A single phenylalanine stands among the many arginines and lysines of a mostly helical site on small ribosomal subunit protein bS20 from Synechococcus sp., the target of a 67-residue minibinder.

Target sequence: MANNNSAKKRIEIAERNRLRNRTYKSSMRTLMKRCFSACDAYGSAPGEEAKASVQASLREAFSKIDKAVKVGVLHRNNGANQKSRLSSAVRKVLEPTS

Starting binder: RRRNRFRRFFRRNRRRRRRRGDDDDDDDEDEEELAELLEDLPGPLAEAFAEFFAGFFGAMRRNKKKG

Every structure described here, like every gain, loss or tie, was computed rather than measured. Each variant was made from the working design, the best binder up to that point, and compared with it.

The first variant combined L37E in binder helix 2 with K64A in helix 3, and its predicted affinity was slightly higher. The starting binder had no reliable placement, but now Glu37 lay against target Phe36 and formed a salt bridge with Lys33, while Ala64 made no lasting contact. An added acid and a removed lysine plausibly suited so basic a target. This became the working design.

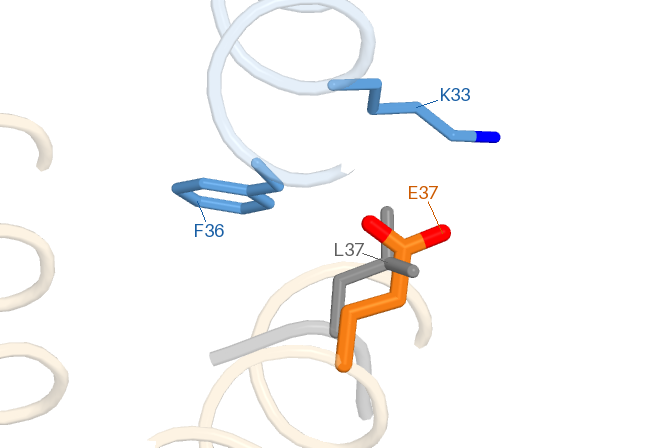
L37E beside target Lys33 and Phe36, with the old side chain gray, the new one orange and target residues blue. Only one of the repeated predictions is pictured each time, with dashes for its possible hydrogen bonds; a bond that most other predictions lack is treated as absent in the text.

D30E, L34E, F52N and R61L together came out behind in the prediction and were dropped. Binder Phe52, in helix 3, had nestled among target residues including Met28, Met32 and Leu86, while Leu34 touched Phe36 and Asp30 paired with Arg29. The variant could not be placed reliably, perhaps because polar groups had replaced two hydrophobic contacts.

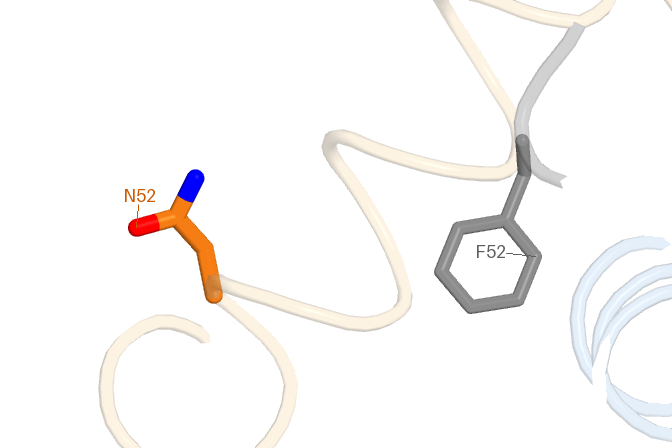
F52N, with the old binder overlaid on the new pose.

A59N and M60D, in helix 3, left the score about level and were not kept. Ala59 had rested on target Asn78, and Met60 on Asn21, Lys25, Val73 and Leu74. The binding geometry became uncertain, so the tie was weak evidence that polar residues fitted here.

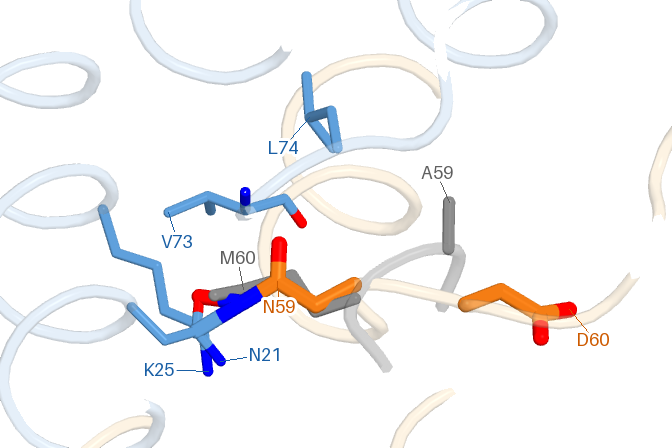
M60D and A59N near target Asn21, Lys25, Val73 and Leu74, with the old binder overlaid on the new pose.

L34V, G55S and G67Q were expected neither to help nor to hurt. Binder residue 34 shifted from target Phe36 to Arg29, Ser55 hydrogen-bonded to Gln82, and the terminal Gln67 bonded to the backbone of Gly72. Losses elsewhere, including binder Phe52 against Met28, may have offset these bonds. The working design stood.

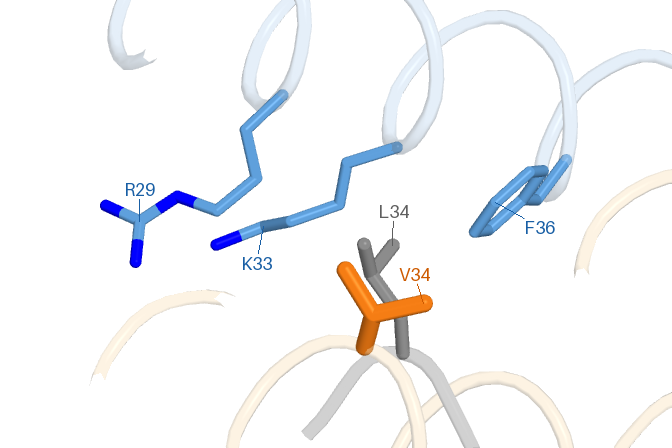
L34V with target Arg29, Lys33 and Phe36.

With N4G, D30L and G55S, predicted affinity was again essentially unchanged. Position 30, in helix 2, traded its salt bridge to target Arg29 for packing against Lys25 and Ser26, and Ser55 hydrogen-bonded to target Gln82 and Arg85. Binder Leu34 and Glu37 left Phe36, however, and position 4 stayed outside the interface. This variant was set aside.

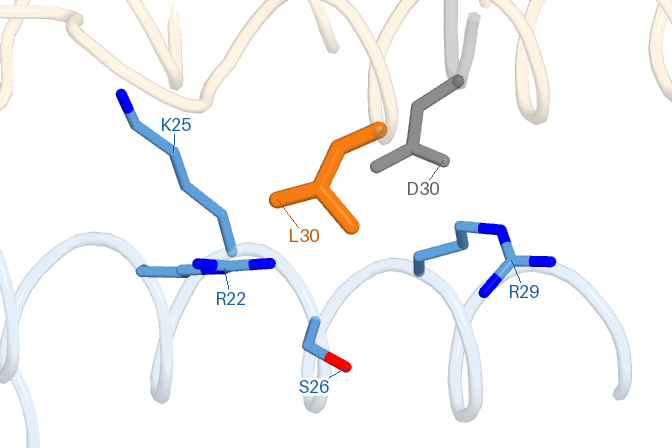
D30L with target Arg22, Lys25, Ser26 and Arg29.

D30L and G55S, joined by L45I, were superior by the score, and all three were kept. Leu30 lay along target Arg22, Lys25 and Ser26, and Ser55 bonded to Gln82, which the glycine had only grazed. Early in helix 3, residue 45 exchanged target Ala89 for Lys92 while retaining Val93. The preceding tie suggested that the branched isoleucine mattered, although the two variants also differed at position 4.

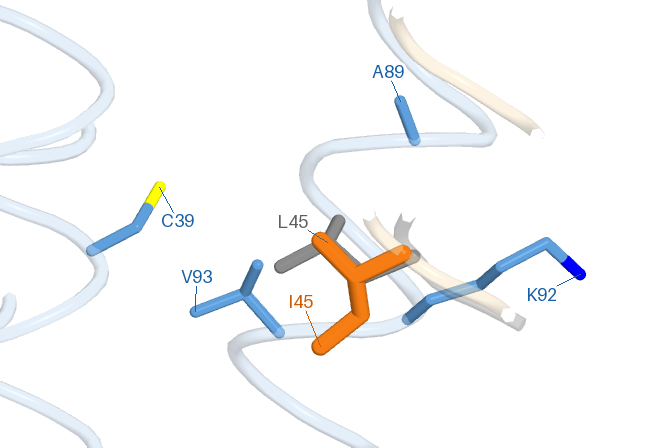
L45I with target Cys39, Ala89, Lys92 and Val93.

L34V, F57L, R62A and G67Q were predicted to stabilize the complex and entered the working design. Val34 reached target Met32 as well as Arg29, and Leu57 preserved the phenylalanine's contact with Lys25. Ala62 and Gln67 had no steady partners, but binder Asn63 gained hydrogen bonds to the backbone of the target loop at Gly72 and Val73. Smaller side chains and less positive charge may both have contributed.

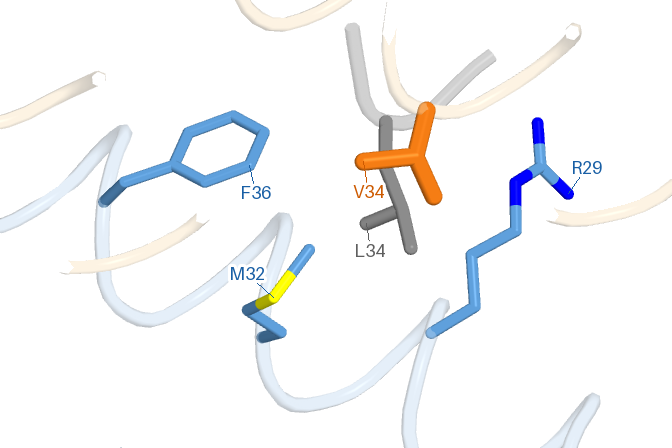
L34V with target Arg29, Met32 and Phe36.

Predicted affinity was far lower with D26W, E33W, V34Q and I45R, which were rejected. In helix 2, Asp26 and Glu33 had formed salt bridges with target Arg22 and Arg29; the tryptophans still touched the target but could not pair with its charges. Gln34 lost the valine's packing, and Arg45 set a charge beside hydrophobic target Val93. Any of these could have been costly.

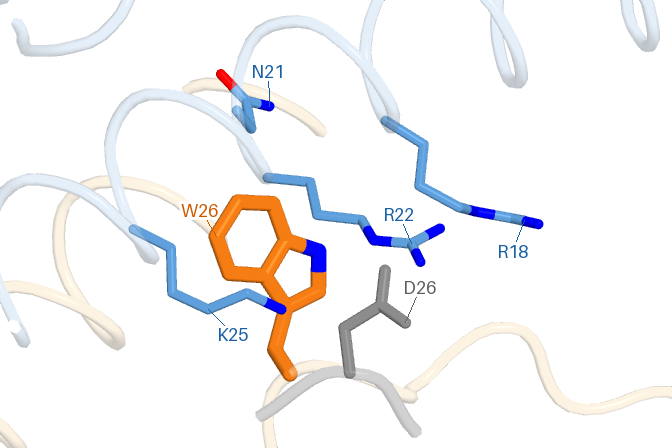
D26W with target Arg18, Asn21, Arg22 and Lys25.

G43E and G58D, in helix 3, made no appreciable difference to the prediction and were not retained. Neither position engaged the target before or after, suggesting that negative charge offered little without a partner.

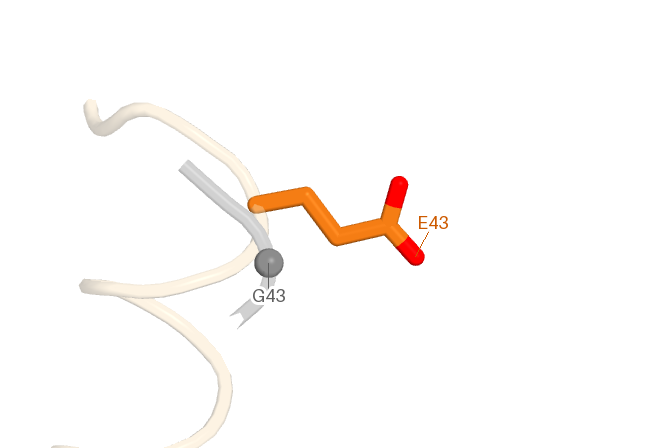
G43E, with no target residue near enough to draw.

The variant carrying F6I, D25P and A48P came out ahead in the prediction and became the working design. Pro48, in helix 3, settled against target Ala89, which the alanine had only brushed, and neighboring binder Phe49 also reached Ala89. Positions 6 and 25 remained without steady target contacts. Closer packing or a stiffer backbone could explain the gain, but no mutation was tested alone.

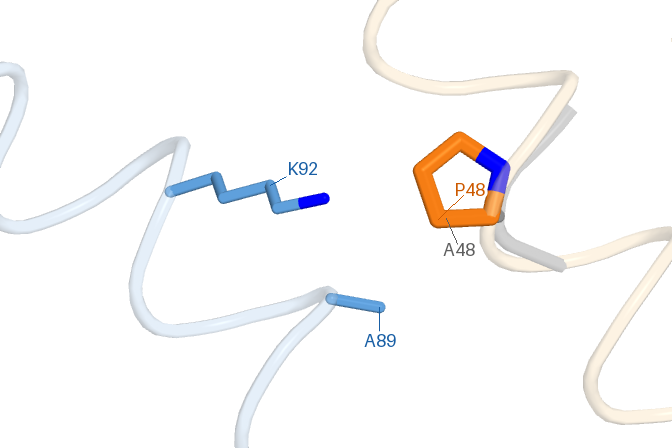
A48P with target Ala89 and Lys92.

D27W and E37Y, both in helix 2, were expected to hurt greatly and were discarded. Asp27 had paired with target Lys25, and Glu37 with Arg29 and Lys33. Trp27 now leaned on Lys25, while Tyr37 touched Phe36 and hydrogen-bonded to Lys33. These neutral contacts were apparently poor substitutes for salt bridges.

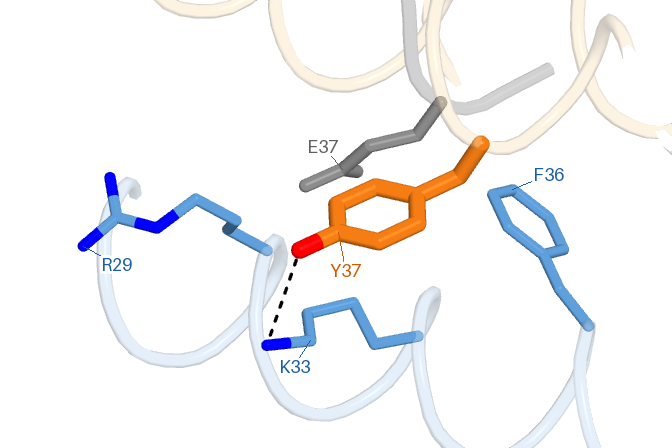
E37Y with target Arg29, Lys33 and Phe36.

R2P, A35G and K65R proved far inferior by the score and were not adopted. The variant had no dependable pose, yet none of the original residues had held the target, so contacts did not explain the loss. Glycine may have weakened helix 2.

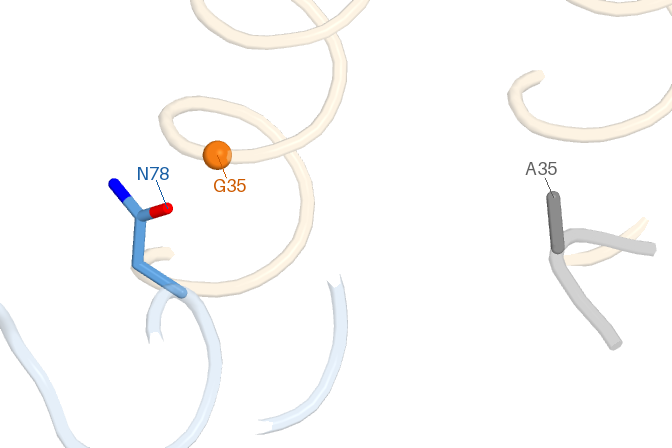
A35G and target Asn78, with the old binder overlaid on the new pose.

R20A, D22E, E39D and G43E fell far behind in the prediction, leaving the working design unchanged. These positions, spread from helix 1 to helix 3, also lacked steady target contacts, yet the binder's placement became uncertain. The interface offered no explanation.

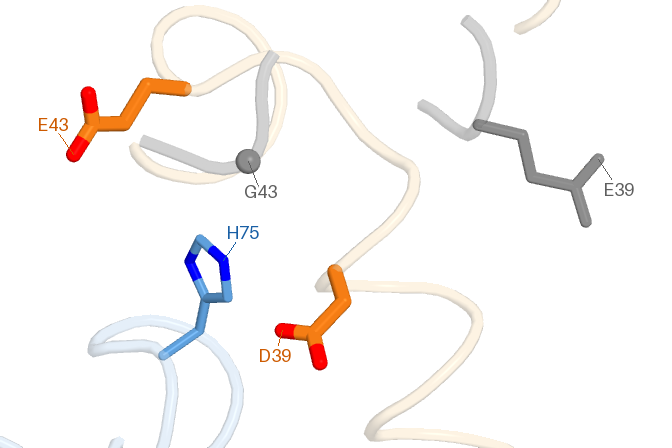
E39D and G43E with target His75, the old binder overlaid on the new pose.

L30D, L41F and F53W were predicted to destabilize the complex and were dropped. In helix 3, Trp53 added target Lys25 and Met28 to the phenylalanine's contacts with Arg29 and Met32. Loop residue 41 kept its partners, and Asp30 traded packing on Lys25 for a salt bridge to Arg29. Binder Asp24 and Asp26, however, lost bridges to Lys25 and Arg18, so the local gains may have disturbed neighboring pairs.

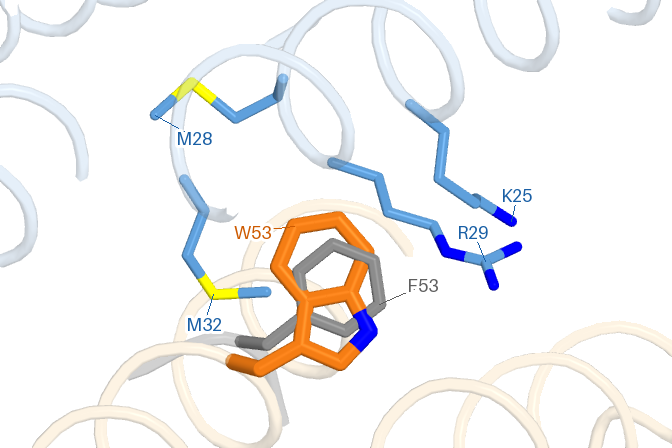
F53W with target Lys25, Met28, Arg29 and Met32.

D26Q, E29Y and V34W, all in helix 2, gave much lower predicted affinity and were rejected. Gln26 lost the aspartate's salt bridges to target Arg18 and Arg22, and Tyr29 lost the glutamate's bridge to Arg22. Trp34 extended to target Phe36, but binder Phe49 parted from Leu86 and Ala89. Lost charge pairing and added bulk were both plausible causes.

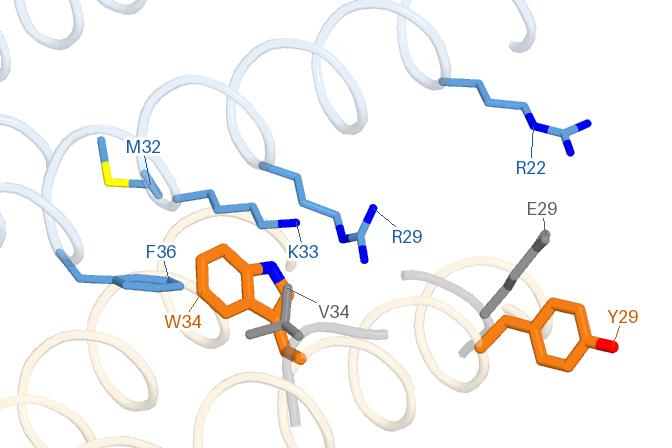
V34W and E29Y with target Arg22, Arg29, Met32, Lys33 and Phe36.

L30D, V34I and S55D were inferior by the score and were not kept. Ile34 added contacts with target Lys33 and Phe36, but Asp30 only skimmed Lys25 and Arg29. Asp55 replaced the serine's hydrogen bonds to target Gln82 and Arg85 with a salt bridge to Arg85, while binder Glu29 and Glu37 lost bridges to Arg22 and Arg29. The new contacts seemingly did not repay those lost.

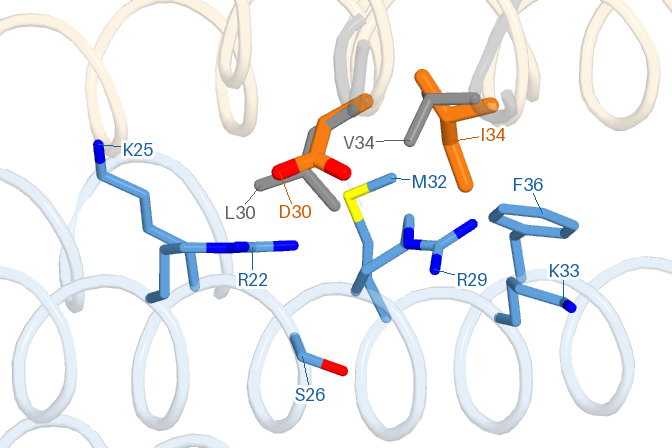
V34I and L30D with target residues including Lys25, Arg29, Met32, Lys33 and Phe36.

The best design overall was the one completed by F6I, D25P and A48P, which also carried D30L, L34V, L37E, L45I, G55S, F57L, R62A, K64A and G67Q. Its predicted affinity was far higher than that of the starting binder, with moderate confidence in the modelled interface.

Final binder: RRRNRIRRFFRRNRRRRRRRGDDDPDDDELEEEVAEELEDLPGPIAEPFAEFFASFLGAMRANAKKQ

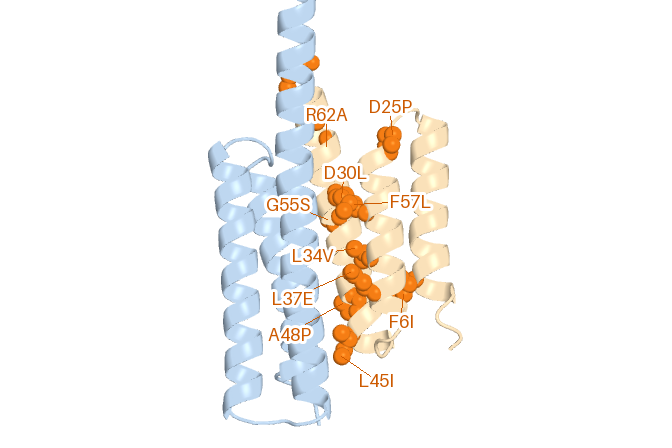
The final complex, with the target pale blue, the binder pale orange and side chains that differ from the start as orange spheres.

The predictions favored a binder with a hydrophobic center. Binder Phe49, Phe52, Phe53 and Phe56 covered the target surface around Met28, Met32, Phe36 and Leu86, bordered by the aliphatic side chains of Val34, Leu38, Leu41, Ile45 and Pro48. Small, polar Ser55 bonded to target Gln82 and Arg85, while Met60 and Asn63 met the target loop around Val73. Alongside this center, the predictions favored acids at binder positions 24, 26, 27, 29, 33 and 37, facing target Arg18, Arg22, Lys25, Arg29 and Lys33, with leucine at position 30.

Because mutations came in groups, the warnings apply to patterns. The predictions went against trading those paired acids for aromatic residues, making hydrophobic positions 34, 45 and 52 polar, and assuming that residues outside the interface could be changed freely. They favored variants that kept both the salt bridges and the hydrophobic center over those that added contacts with bulkier aromatic side chains.